# A minibinder against the urease accessory protein UreG

The binder covered a mostly helical surface of UreG from Pseudomonadota, where small and hydrophobic side chains lay among serines and charged residues. The binder was 75 residues long and met this surface with its first and third helices.

Target sequence: MDTAGCRMSSQSPVLMVGIDGPIGSGKTTLIDAICRRLRSRCEIAVIANDAFTVEDAAFLVRGETLSAERIRGVRTRGASHVAMNLSAIDDLKRTIPGLEVILVESDGDNLSARFSSALFHLTIYVVDVAAGDRLPRKGGAGIARSDLLVVNKMDLAPYVGVSLSVMEQEIRKVRGPLPYAFTNLKTGNGIERVVETIQARKSA

Starting binder sequence: MFSDEDWSLEELESNFEYLSIKHAKKRFNGEKLSEEELKAIKFLQAQLQKAANSKDASEEEKELYEDFLIFVKII

Predicted complex (target, then binder):
């Protein structure tokens, strides 16, 4: 009964969570998994950025990840990118009373470091294991400095000749103390660490 | 005073991105845009409108203006 009666007007600011990473890394699948675990515990919404279509938003709506009014598809040009996301955030805040968390999916590897602190309280960078041999050495800000690195599709490691232990060593070299998680989003393995990270930041 | 020169698409895009990032940072910090920034927004809107309404306007220029009008609604 903590949200009733005695604190009716007291609300936390909306937690802005950025989900970034290369096309095909599993960002949309990760968002689906997060939402399914959080939607009974908090008021959550999604903005899915897609340069060509609104297919990521459509995927989430078809899967009933959230009710349709909680999902926004944004197709943007580069220069208007930030403005369109701000508009979508305002629309969600206006239409969903008590909104607590917005997940913002990038339309590729382009949630620019330039506005990550201006828009996001928490950044999650998603790569898949197949791309990882070269990414720790060549990785940008997302691999090195995101609040959480997610290495998805861990079950594919033997098929693409990747040692998870070697990849973990490379990740630790690049990230230092910054956290990471290996996931298999098809089975849900590793997702609880992602959910816990969001909940911890929401409560801070 | 403001420049009378027509801005290139690159200049329009760069200024739009800059002002939107500036607004995002101030909003995140609970701050309002300065009088100078509001003047810059009004000037940019006039430049975008001029570009979008020209007889030779590209689809890119028209879309950029439409996006900027959405941005203005959230200022």
């Amino acid at each position: 009964m903590d949200t009733a009666g005695c604190r009716m007007s007291s609300q936390s600011p909306v937690l802005m969570v950025g989900i970034d990473g290369p096309i095909g890394s599993g960002k949309t699948t990760l968002i689906d998994a997060i939402c399914r675990r959080l939607r009974s515990r908090c008021e959550i919404a999604v903005i899915a950025n897609d340069a060509f279509t609104v297919e990521d938003a459509a995927f989430l709506v078809r899967g009933e990840t959230l009710s349709a009014e909680r999902i926004r598809g944004v197709r943007t040009r580069g220069a208007s990118h930030v403005a369109m996301n701000l508009s979508a955030i305002d629309d969600l805040k206006r239409t969903i009373p008590g909104l607590e968390v917005i997940l913002v999916e990038s339309d590729g590897d382009n949630l620019s470091a330039r506005f990550s602190s201006a828009l996001f309280h928490l950044t999650i960078y998603v790569v898949d294991v197949a791309a990882g041999d070269r990414l720790p050495r060549k990785g940008g800000a997302g691999i090195a400095r995101s609040d959480l690195l997610v290495v998805n599709k861990m079950d594919l490691a033997p098929y693409v000749g990747v040692s998870l232990s070697v990849m973990e060593q490379e990740i630790r070299k690049v990230r230092g103390p910054l956290p990471y998680a290996f996931t298999n989003l098809k089975t849900g393995n590793g997702i609880e660490r992602v959910v816990e990270t969001i909940q911890a930041r929401k409560s801070a | 005073m403001f420049s009378d020169e027509d801005w290139s698409l690159e200049e329009l895009e760069s200024n739009f991105e800059y002002l939107s990032i500036k607004h995002a940072k101030k909003r995140f910090n609970g701050e309002k845009l300065s009088e100078e920034e509001l003047k810059a927004i009004k000037f940019l809107q006039a430049q975008l409108q001029k570009a979008a309404n020209s007889k030779d306007a590209s689809e890119e220029e028209k879309e950029l203006y439409e996006d900027f009008l959405i941005f203005v609604k959230i200022i």

All structures and changes in binding described here were predicted by computation, and none was measured. Each mutant was compared with its template, the best design up to that point, and every mutation was in the binder.

## Tyr18Asp

Tyr18Asp, in helix 1, was predicted to boost binding. The tyrosine had made no stable contact with UreG, whereas the aspartate formed a salt bridge with target Arg114. That charge pairing probably explained the gain, although contacts further along the helix also shifted. This mutant became the template.

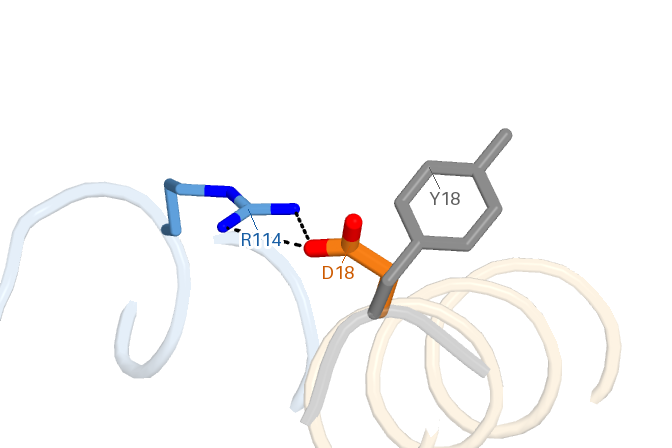
Tyr18Asp beside target Arg114, with the old side chain in gray, the new one in orange and the target in blue. These views use one predicted model apiece and draw its polar contacts as dashes; the text goes by what most predictions agree on, which may be fewer bonds.

## Glu63Trp and Ile74Lys

The helix 3 pair Glu63Trp and Ile74Lys came out far behind in the prediction. The tryptophan rested against target Arg77, which the glutamate had only grazed. The lysine lost the isoleucine's contact with target Leu86 and paired with target Asp91, but also approached the like-charged target Arg94. Lost packing and repulsion were plausible costs, though this mutant could not separate the two mutations.

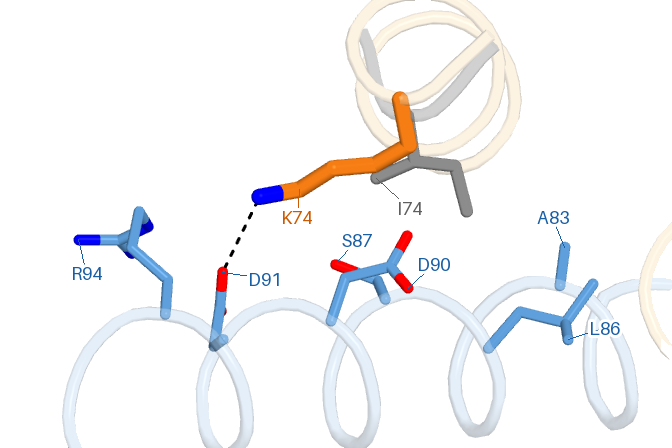
Ile74Lys among target Leu86, Ser87, Asp91 and Arg94.

## Phe16Asn and Arg27Lys

With Phe16Asn and Arg27Lys in helix 1, predicted affinity decreased sharply. In the template, the phenylalanine covered target Ser80 and Ala83, and the arginine paired with target Asp90. The mutant could not be placed reliably, so its contacts were unknown. Trading a ring for a small polar group was the more drastic change, but either mutation could have contributed.

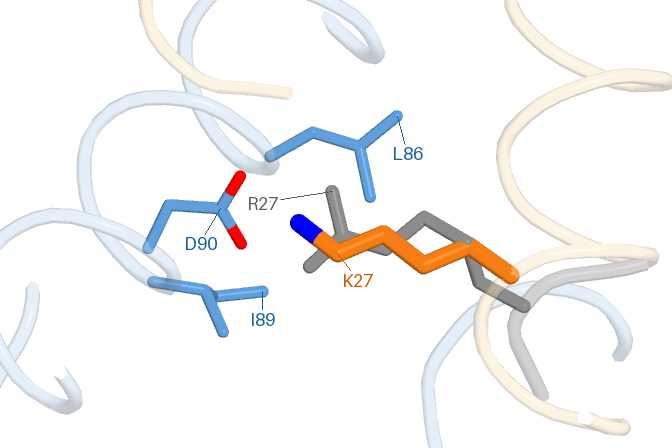
Arg27Lys, superimposed on the template's pose, near target Leu86, Ile89 and Asp90.

## Phe28Lys and Asn29Ala

The mutant carrying Phe28Lys and Asn29Ala, at the end of helix 1, was predicted to bind better. The phenylalanine had lain against target Ala118, Leu119, Phe120 and His121. The lysine kept the His121 contact and hydrogen-bonded to the backbone of target Ser117 and Phe120, as suits an amino group near carbonyl oxygens. Binder position 29 made no lasting contact in either form, so the lysine was the likelier contributor, though it was not tested alone. Both mutations joined Tyr18Asp in the template.

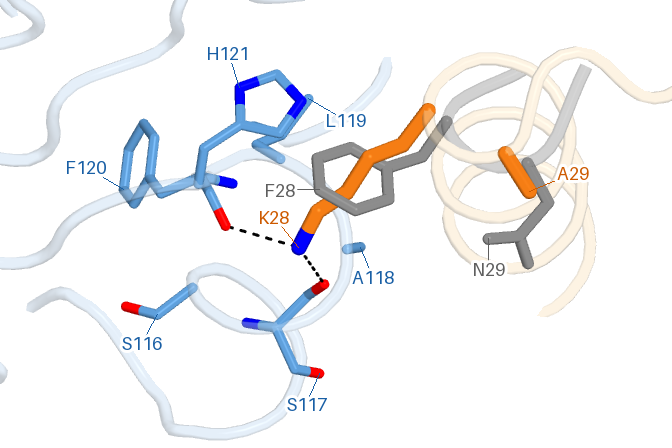
Phe28Lys and Asn29Ala with the target segment from Ser116 to His121.

## Glu17Asp and Asp67Glu

The predicted effect of Glu17Asp in helix 1 with Asp67Glu in helix 3 was strongly negative. Binder position 17 exchanged packing against target Ala79 for a salt bridge with target Arg114. The longer acid at position 67 still touched target Ser80 and Met84 but lost its salt bridge to target Arg77, which paired with binder Glu63 instead. Both charges were conserved, suggesting that side-chain length mattered at one or both sites.

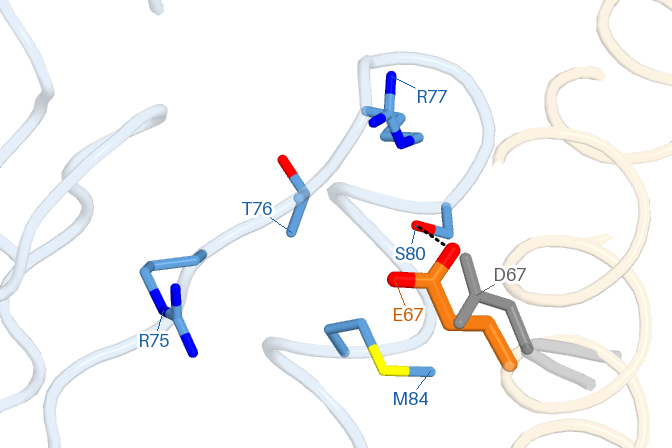
Asp67Glu near target Arg77, Ser80 and Met84.

## Phe16Leu

Phe16Leu was predicted to diminish binding greatly. Where the ring had lain across target Ser80 and Ala83, leucine only brushed target Ala79 and Ser80. Binder Ser20 also lost its packing against target Ala83, and binder Asp67 against target Met84. Hydrophobicity alone was apparently insufficient, and these small target residues seemed to need a broad partner to cover them.

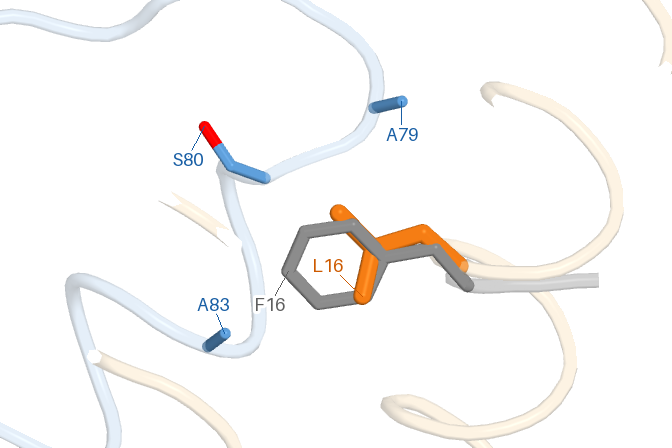
Phe16Leu opposite target Ala79, Ser80 and Ala83.

## Lys25Leu

Lys25Leu, in helix 1, left predicted affinity about the same and was not kept. Both side chains touched target Ala118, suggesting that either hydrocarbon chain could serve. Binder Lys28 lost its contact with target His121 at no evident net cost.

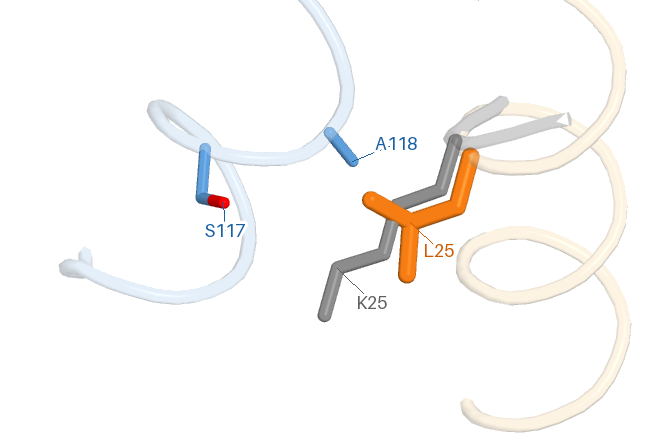
Lys25Leu beside target Ser117 and Ala118.

## Gly30Ser

The Gly30Ser mutant, altered in the loop after helix 1, was predicted to bind far worse. The glycine had no persistent target contact and the mutant had no dependable placement, so contacts did not explain the result. Glycine can adopt backbone angles unfavorable to other residues, and the turn may have needed them.

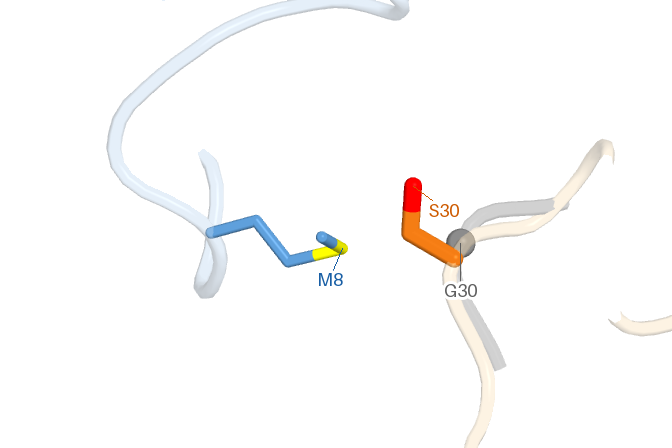
Gly30Ser, overlaid on the template's pose, with target Met8.

## Arg27Gln and Ile74Leu

Together, Arg27Gln and Ile74Leu came out roughly level with the template in the prediction. The glutamine gave up the arginine's salt bridge to target Asp90 and only skimmed target Leu86 and Lys93. The leucine preserved the isoleucine's packing against target Leu86, Ser87 and Asp90. Neither mutation was carried forward.

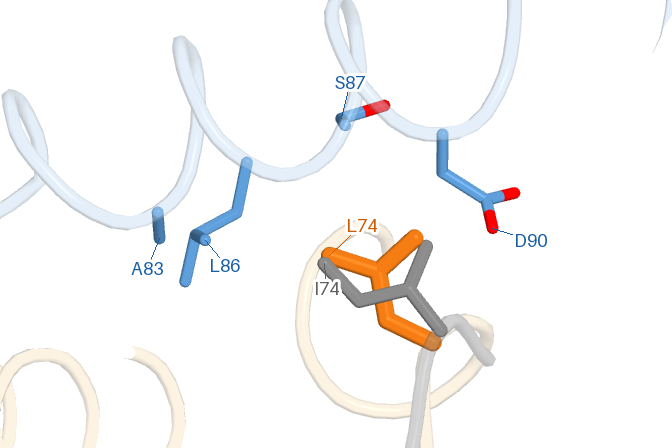
Ile74Leu against target Ala83, Leu86, Ser87 and Asp90.

## Ile74Val

Ile74Val made no appreciable difference to predicted binding, and the template stayed. Although a carbon smaller, valine still reached target Leu86, Ser87 and Asp90, so the site appeared tolerant of modest changes in aliphatic size.

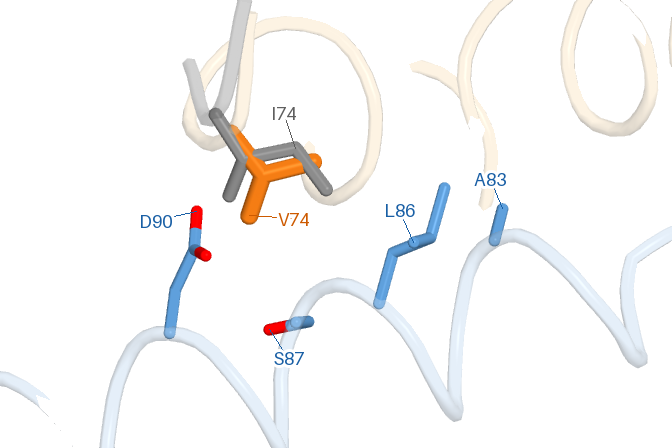
Ile74Val facing target Ala83, Leu86, Ser87 and Asp90.

## Glu13Phe

Predicted affinity decreased steeply with Glu13Phe in helix 1. Both side chains packed against target Ala79, but other contacts rearranged. Binder Glu17 moved from target Ala79 to Ser80 and Val82, while binder Arg27 and Lys28 lost packing against target Leu86 and His121, respectively. The bulky ring may have changed how the whole helix sat.

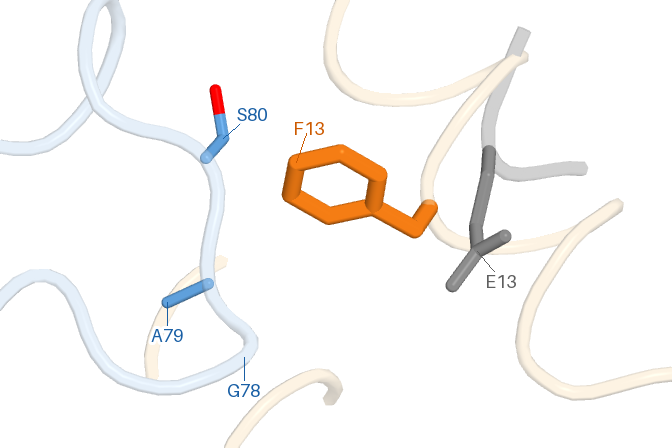
Glu13Phe near target Gly78, Ala79 and Ser80.

## Ile74Lys

On its own, Ile74Lys was predicted to diminish binding. It again gained a salt bridge with target Asp91 and lost contact with target Leu86, against which binder Arg27 also stopped packing. The charge pair apparently did not repay the lost hydrophobic contact. The setback was smaller than with Glu63Trp included, suggesting that the tryptophan had added a cost in that pair.

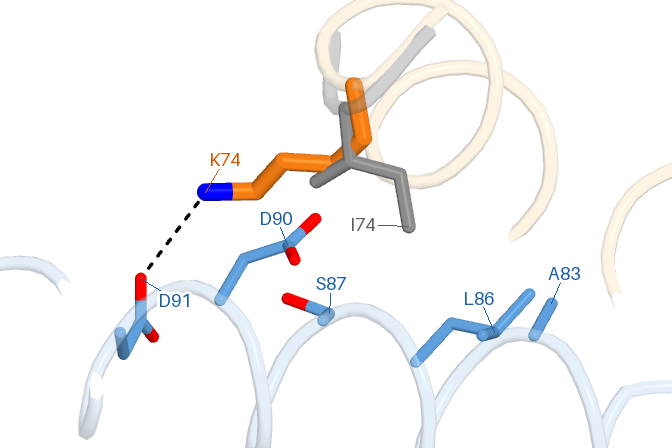
Ile74Lys with target Leu86, Ser87, Asp90 and Asp91.

## Phe2Tyr and Ile74Leu

The predicted effect of Phe2Tyr with Ile74Leu was essentially neutral, and neither was retained. Binder position 2, in the N-terminal loop, did not consistently touch UreG with either ring. The leucine once more reproduced the isoleucine's contacts.

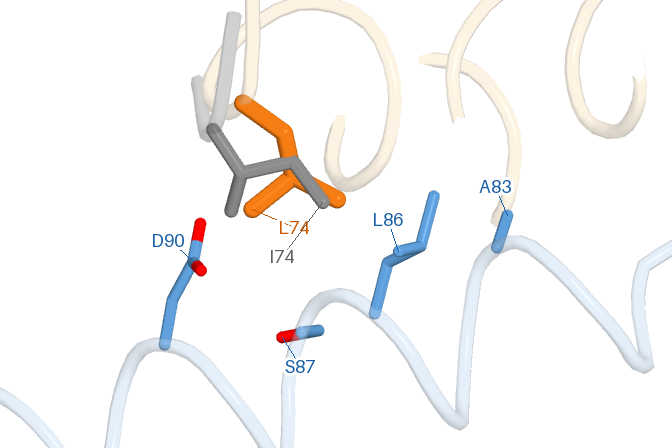
Ile74Leu beside target Ala83, Leu86, Ser87 and Asp90.

## Arg27Gln

The single mutant Arg27Gln was predicted to bind about as well as the template, which it did not replace. The salt bridge with target Asp90 disappeared and contact with target Leu86 became marginal, so these interactions seemed to add little. This pointed toward Phe16Asn as the main cost in the earlier pair, although Arg27Lys was never tested alone.

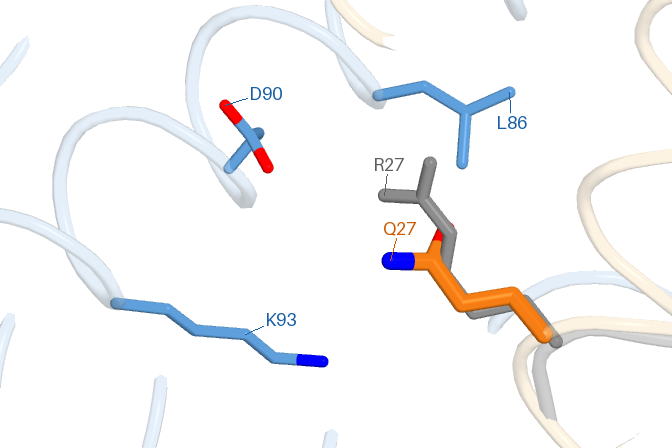
Arg27Gln near target Leu86, Asp90 and Lys93.

## Ala46Gly and Asp67Gly

Ala46Gly in helix 2, combined with Asp67Gly in helix 3, came out far behind in the prediction. The alanine had made no regular target contact, while the aspartate had engaged target Arg77, Ser80 and Met84. No trustworthy bound arrangement emerged for the mutant. Losing the aspartate's interactions, destabilizing the helices with glycine, or both could have been responsible.

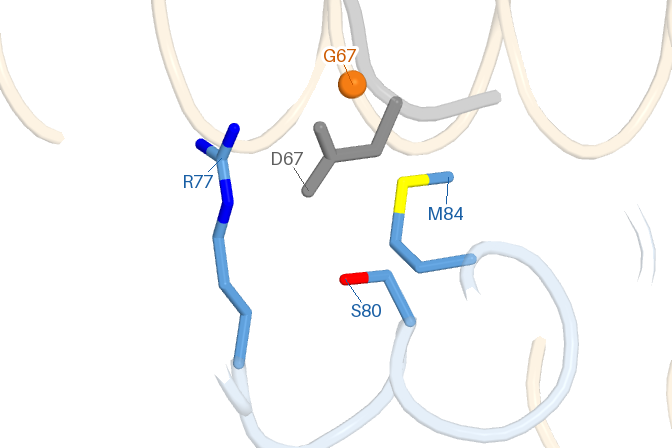
Asp67Gly, placed on the template's pose, with target Arg77, Ser80 and Met84.

## The design with Tyr18Asp, Phe28Lys and Asn29Ala

The best design overall carried Tyr18Asp, Phe28Lys and Asn29Ala, and was predicted to bind far better than the starting binder, with a confidently modelled interface.

Final binder sequence: MFSDEDWSLEELESNFEDLSIKHAKKRKAGEKLSEEELKAIKFLQAQLQKAANSKDASEEEKELYEDFLIFVKII

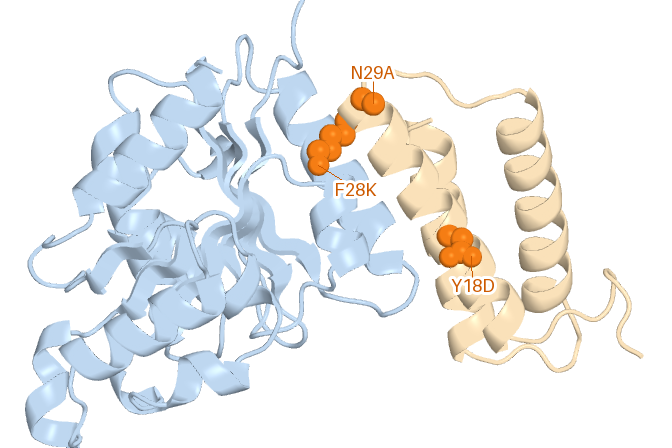
The final complex, with UreG in pale blue, the binder in pale orange and the side chains from Tyr18Asp, Phe28Lys and Asn29Ala as orange spheres.

## What this surface asked of a binder

The predictions favored hydrophobic cover over the target helix from Ser80 to Asp90. On the binder, this meant a phenylalanine at position 16 and an aliphatic residue at 74, where isoleucine, leucine and valine all served. Binder Ile70 and Phe71 also packed there but were never varied.

Around that core, the predictions favored well-placed polar groups: binder Asp18 for target Arg114, binder Lys28 (introduced with Ala29) for the target backbone at Ser117 and Phe120, and probably binder Asp67 for target Arg77 and Ser80. Binder positions 25 and 27 tolerated leucine and glutamine, respectively.

The predictions argued against a smaller side chain at binder position 16, a bulky ring at 13, a lysine at 74 and a serine in place of the loop glycine at 30. Changes to binder Glu17, Ala46, Glu63 and Asp67 also fared poorly, though only in paired mutations.